Substitutions in a nanobody designed against molybdenum cofactor biosynthesis protein MoaE

Target, MoaE from the TACK group: MIKPGIYPKNSTDLFKLTNEIQESIKEKDVGAMVTFLGISKENSTISNKKVKSVTIEAYKDEADKIIEKICLELKSKYSLNYISIIHLEGEFLPTEPIVAVIVAAGTRQQAFNALTEAIERYKKEPPIFKKENYTDGSSYWIS

Starting nanobody, numbered sequentially along the chain: EVQLVESGGGLVQAGGSLRLSCVASGINIENDMMAWYRQPPGNERDWVATIVGDKVAYADSVKGRFTVSRDNAKNTLYLQMNSLEPEDTATYYCWDYDNRIWGQGTLVTVSS

Predicted structure:
Amino acid sequence: MIKPGIYPKNSTDLFKLTNEIQESIKEKDVGAMVTFLGISKENSTISNKKVKSVTIEAYKDEADKIIEKICLELKSKYSLNYISIIHLEGEFLPTEPIVAVIVAAGTRQQAFNALTEAIERYKKEPPIFKKENYTDGSSYWIS
Amino acid sequence: EVQLVESGGGLVQAGGSLRLSCVASGINIENDMMAWYRQPPGNERDWVATIVGDKVAYADSVKGRFTVSRDNAKNTLYLQMNSLEPEDTATYYCWDYDNRIWGQGTLVTVSS
Repeated sequence: MIKPGIYPKNSTDLFKLTNEIQESIKEKDVGAMVTFLGISKENSTISNKKVKSVTIEAYKDEADKIIEKICLELKSKYSLNYISIIHLEGEFLPTEPIVAVIVAAGTRQQAFNALTEAIERYKKEPPIFKKENYTDGSSYWIS
Repeated sequence: EVQLVESGGGLVQAGGSLRLSCVASGINIENDMMAWYRQPPGNERDWVATIVGDKVAYADSVKGRFTVSRDNAKNTLYLQMNSLEPEDTATYYCWDYDNRIWGQGTLVTVSS
């Protein structure tokens, strides 16, 4: 199974990968699976400008370590059967997925709680940076 | 002319401190993703720290010892290095991701 971490945009198809991971989980005490896909979109939440593309820059070696730590900690904290965070880096057009978070747990509440915390932490803790490139030629680093 | 110029390197004893500066000219670095890298003798360049806006990220090897800051009025990026170890010996480079420009580097030597 693919390790949590940072991957080049063209190295994997997140739609297919998330499906393959879900199908591989055979534990009979799993009562819920949740998947989050972060998808690039045309409208910005921080400006009135139209987004042409999003650039994701990551420092892979350090980001991988932190993402793995997040997954291990959340797996223990919420008693999960499975958790992974797969984040792409590169340039993304609207409709293209950037990140996937997959959680399998005994109950839906465990799965939702872990997913929420995973999303909050991967956005803040690893050295992953996001720039919006606008159709007017300007750009802005949103984090 | 667009350039980044590092300064502040030198010889320092283990446990000491140094402050590096990276002065930008010909560009405004206020909104750029800026980074410090270092190249130990005979090795590849290693990422040290990155700053963009108010966000800063550090390589694990320097966390708690190094601090990045920016003075936009002086168009200058800083690296405060505390508790220096011999393994910190390297040429330190400033990198502007947005303009794809390296500085010339400043040598830091940490003696035991």

All structures and binding effects described here were computed, and none should be taken as an experimental result.

Benchmarked against the starting design, the V52H/A57S candidate ranked far lower for predicted binding. In the binder's CDR2, Val52 had rested against target Phe129 and Trp141, and Ala57 against target Pro127 and Phe129. The candidate could not be placed reliably on the target. More polar side chains may have suited this hydrophobic surface poorly, although the two effects were not separated.

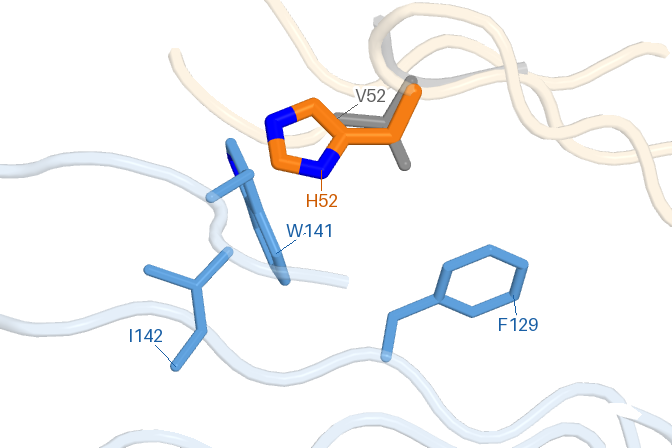
V52H laid onto the earlier design's pose near target Phe129 and Trp141, with the old side chain in gray, the new one in orange and target residues in blue. Each close-up shows one of several predicted models, with close polar atoms joined by dashes; the description keeps to bonds found in a majority of the models.

A35Y/T50M/Y97R/D98E, set against the starting design, gave far weaker predicted binding. Binder Ala35 had grazed target Tyr59, Thr50 had hydrogen-bonded to it, Tyr97 had lain against target Glu57 and Trp141, and Asp98 had hydrogen-bonded to that tryptophan. No dependable binding mode emerged, and the loss could not be assigned to any one substitution.

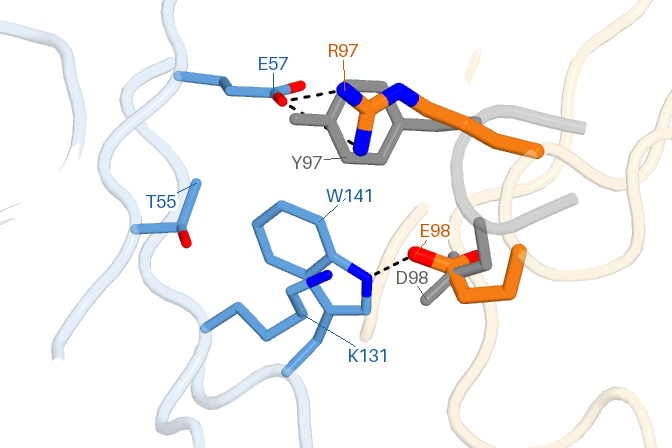
Y97R and D98E with target Glu57, Lys131 and Trp141.

D98L alone rendered the starting design far less potent in modelled binding. Binder Asp98, in CDR3, had both touched and hydrogen-bonded to target Trp141, whereas the leucine candidate's position was uncertain. Leucine is similar in size but its side chain cannot accept a hydrogen bond, which suggested that the polar interaction mattered.

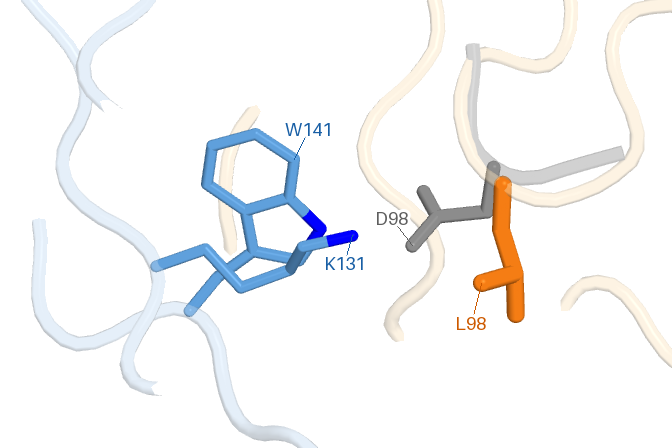
D98L superimposed on the earlier pose, beside target Lys131 and Trp141.

The predicted effect of M33W on affinity was beneficial. In the binder's CDR1, Met33 had contacted target Tyr59, Phe129 and Trp141. Trp33 kept all three, reached target Glu57 and hydrogen-bonded to Tyr59, so its broad ring plausibly fitted this aromatic patch more fully. Elsewhere, binder Asn31 gained contacts with target Tyr140 and Trp141, while binder Ala57 lost touch with Phe129. This candidate became the best design so far.

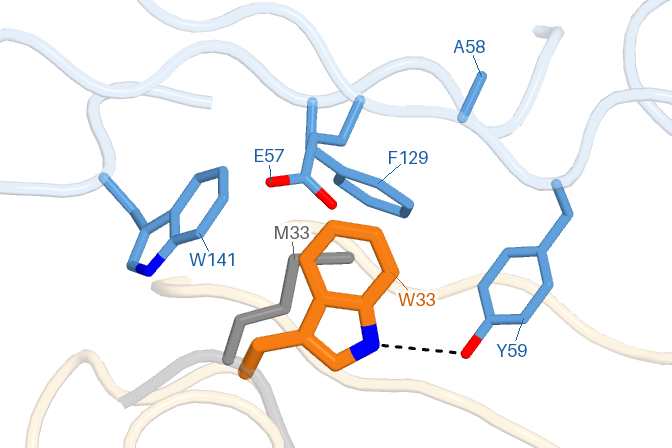
M33W among target Glu57, Tyr59, Phe129 and Trp141.

The net result of adding Y97D/D98S to the M33W design was much poorer predicted binding. Binder Tyr97 had hydrogen-bonded to target Glu57 and leaned on target Trp141, to which binder Asp98 was hydrogen-bonded. Neither replacement held a lasting contact, so CDR3 appeared to have lost its grip.

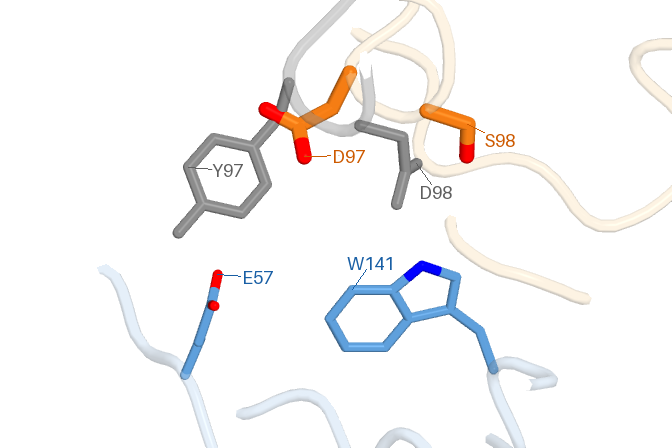
Y97D and D98S with target Glu57 and Trp141.

Under Y97L, the computed affinity of the M33W design moved sharply downward. Binder Leu97 lacked the tyrosine's hydrogen bond and packing with target Glu57 and only brushed target Trp141, and the nanobody shifted on the target. In this background, the tyrosine probably helped to hold the binder in place.

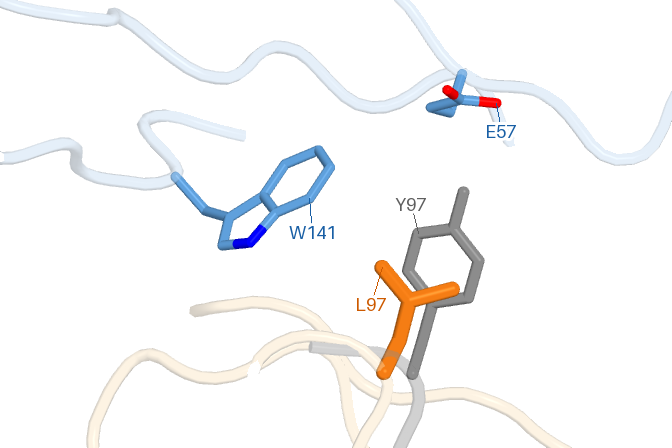
Y97L beside target Glu57 and Trp141.

Compared with the best design so far, the N31T/D98R candidate ranked far lower for predicted binding. Binder Asn31 had contacted target Tyr140 and bonded to the backbone of target Trp141, the residue also engaged by binder Asp98. The complex could not be modelled with confidence. Charge reversal at binder position 98 was a plausible cause, but N31T may have contributed.

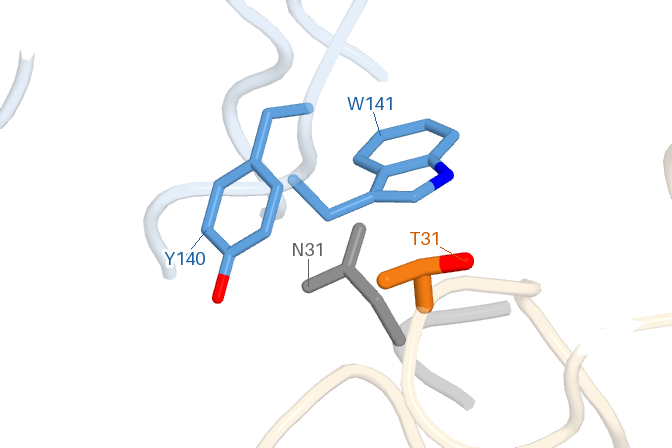
N31T laid onto the earlier pose, next to target Tyr140 and Trp141.

D98K, set against the best design so far, was predicted to bind far more weakly. Binder Asp98 had hydrogen-bonded to target Trp141, and the lysine candidate found no reliable placement. Together with D98L, this suggested that neither a hydrophobic nor a positive side chain could stand in for the carboxylate.

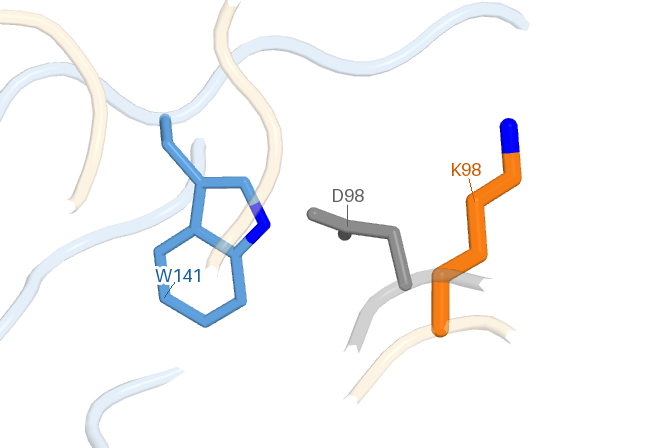
D98K beside target Trp141.

N31Y/V52A rendered the binder more potent in modelled binding. Binder Tyr31 lay against target Tyr140 and shared a main-chain hydrogen bond with target Trp141, while Ala52 retained the valine's contacts with target Phe129 and Trp141. Binder Gly53 gained its own main-chain bond to Trp141, and binder Ala57 regained Phe129. A smaller residue at position 52 may have let the backbones approach, though neither substitution was tested alone. Both were carried forward with M33W.

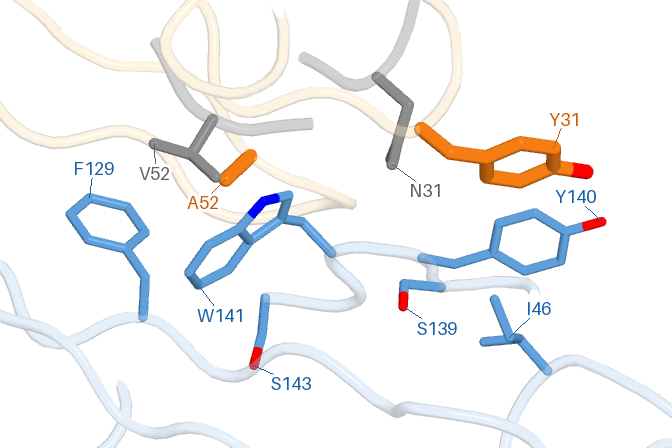
V52A and N31Y with target Phe129, Tyr140 and Trp141.

Essentially no effect on affinity was expected from D32N. Aspartate and asparagine at this CDR1 position both only skimmed target Trp141, so the charge there seemed to matter little. The substitution was not retained.

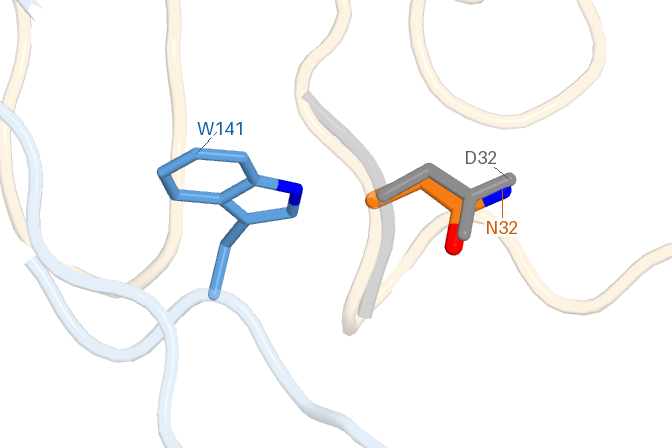
D32N near target Trp141.

The net result of Y31H/W33L/M34I/Y97L was improved predicted binding. Binder His31 preserved the tyrosine's contacts, and Ile34, like the methionine, made no lasting ones. Binder Leu33 kept target Phe129 and Trp141 but gave up Glu57 and Tyr59, and binder Leu97 kept only Trp141. Meanwhile, binder Asp98 gained a salt bridge to target Lys131 and packing against Trp141, binder Trp47 gained target Pro127, and binder Ala52 lost Trp141.

Y97L had been strongly unfavorable alone, so its effect evidently depended on the surrounding residues. Smaller side chains at positions 33 and 97 may together have let CDR3 settle nearer target Lys131, but no single substitution could be credited. All four entered the best design so far.

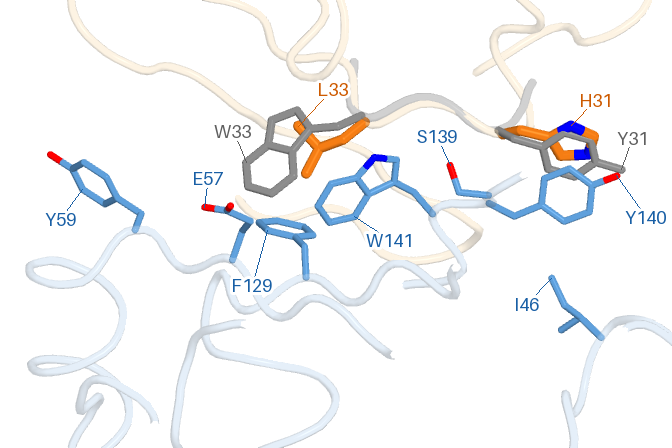
W33L and Y31H with target Glu57, Tyr59, Phe129, Tyr140 and Trp141.

Under H31L/V56T, predicted affinity moved downward. Binder Leu31 still met target Tyr140 but lacked the main-chain bond to target Trp141, and binder position 56 had no stable contact before or after. New contacts from binder Ala52 to Trp141 and from binder Leu97 to target Glu57 did not compensate. The lost bond was a likely cause, although an indirect effect of V56T remained possible.

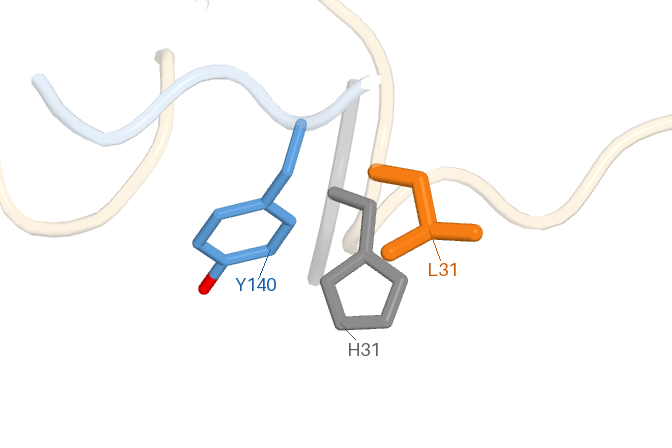
H31L beside target Tyr140.

Benchmarked against the best design so far, the D32G/A52L/K55T/L97Y candidate ranked far lower for predicted binding. Binder Lys55 had hydrogen-bonded to the backbone of target Lys123, Pro126 and Ile128, and binder Ala52 had sat against target Phe129. Binder Leu97 and, marginally, Asp32 had touched target Trp141. No trustworthy pose was obtained. Threonine was probably too short to replace the lysine, and leucine may have crowded position 52, but these effects were not separated.

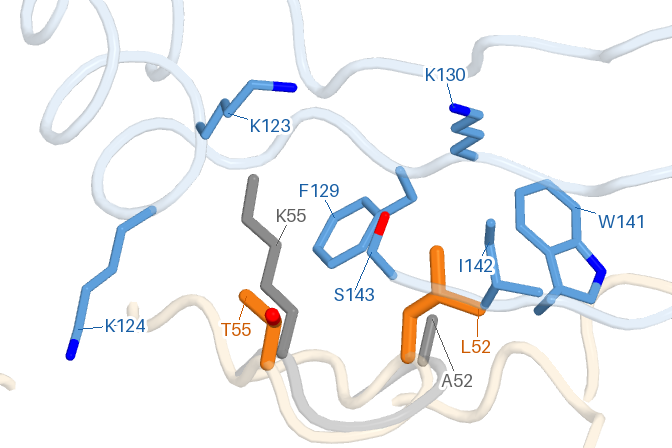
K55T and A52L laid onto the earlier pose, with target Lys123, Lys124, Phe129 and Trp141.

H31G/L33R/K55L/L97F, set against the best design so far, gave far weaker computed binding. The replaced residues had engaged target Tyr140, Phe129, Trp141 and the backbone around Pro126, and the candidate's binding mode was unresolved. Leucine at binder position 55 could not donate the lysine's side-chain hydrogen bonds, and Arg33 put charge at a position facing aromatic rings. Either might have contributed, as might the other two substitutions.

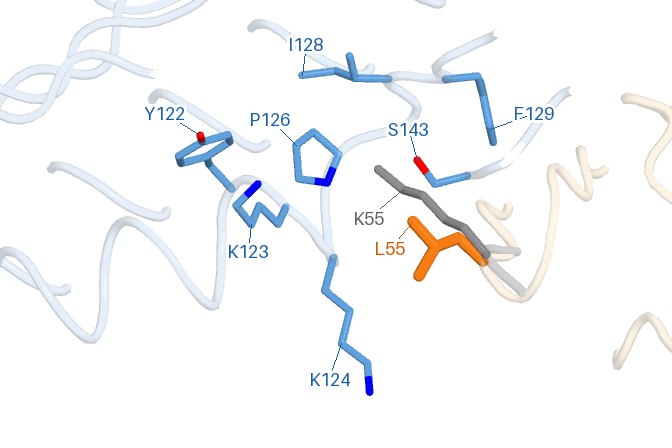
K55L superimposed on the earlier pose, among target Lys123, Pro126, Ile128 and Phe129.

H31L/A52K rendered the binder far less potent in modelled binding. Binder His31 had engaged target Tyr140 and Trp141, and Ala52 had touched target Phe129, but no convincing complex was found for the candidate. Because the loss exceeded that of H31L/V56T, a long, charged residue probably fitted poorly at position 52.

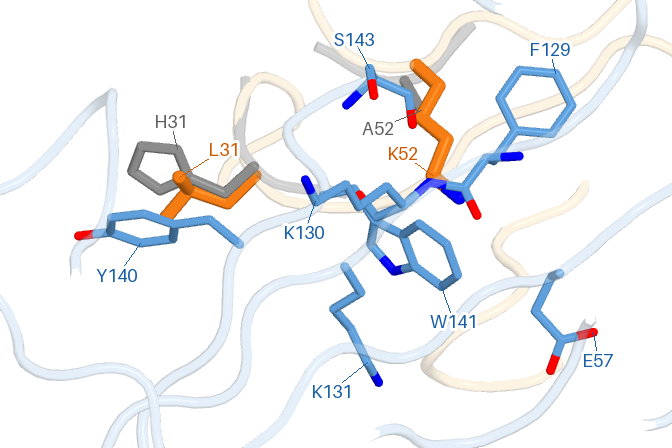
A52K and H31L laid onto the earlier pose, with target Phe129, Lys131, Tyr140 and Trp141.

The predicted effect of H31L/L33K on affinity was strongly detrimental. Binder Lys33 kept the leucine's contacts with target Phe129 and Trp141 and added a salt bridge to target Glu57, and binder Ala52 regained Trp141. However, binder positions 31 and 53 lost their main-chain bonds to Trp141, Leu97 lost its packing there, and Asp98 lost its salt bridge to target Lys131. The new ion pair apparently could not offset these losses.

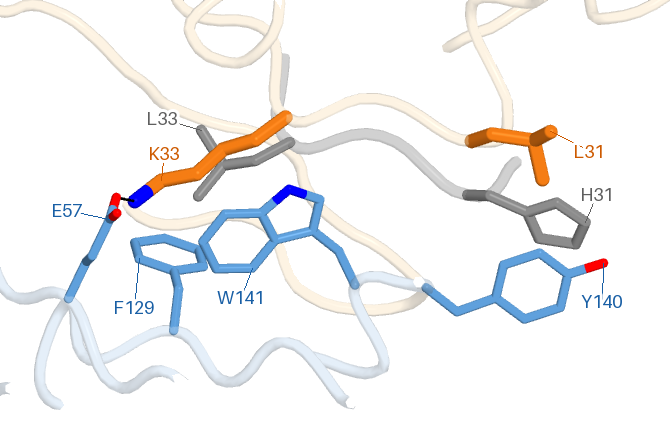
L33K and H31L with target Glu57, Phe129, Tyr140 and Trp141.

The best design overall carried N31H, M33L, M34I, V52A and Y97L relative to the start. It was predicted to bind far better than the starting nanobody, with a confidently modelled interface.

Final nanobody: EVQLVESGGGLVQAGGSLRLSCVASGINIEHDLIAWYRQPPGNERDWVATIAGDKVAYADSVKGRFTVSRDNAKNTLYLQMNSLEPEDTATYYCWDLDNRIWGQGTLVTVSS

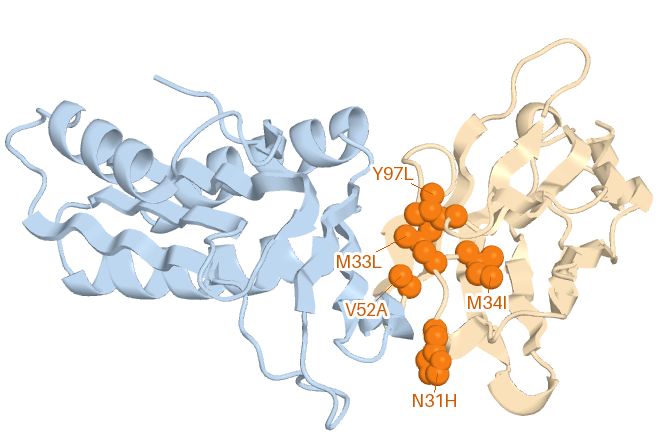
The whole final complex, with the target in pale blue, the binder in pale orange and side chains that differ from the start as orange spheres.

Overall, the predictions favored a binder that covered target Phe129 and Trp141 with compact, largely nonpolar side chains: Leu33 against both, Thr50, Ala52 and Ala57 against Phe129, and Leu97 against Trp141. Binder Trp47 extended this surface to target Tyr59, Glu62 and Pro127, and a ring at binder position 31 suited target Tyr140. The favored polar anchors were binder Asp98, paired with target Lys131 and Trp141; binder Lys55, reaching the backbone of target Lys123, Pro126 and Ile128; and main-chain bonds from binder His31 and Gly53 to Trp141.

The predictions most directly disfavored replacing binder Asp98, or introducing Leu97 alone into the M33W design. On the less certain evidence of combined substitutions, they also argued against bulky residues at binder position 52, positive charge at 33, leucine at 31 and the loss of Lys55.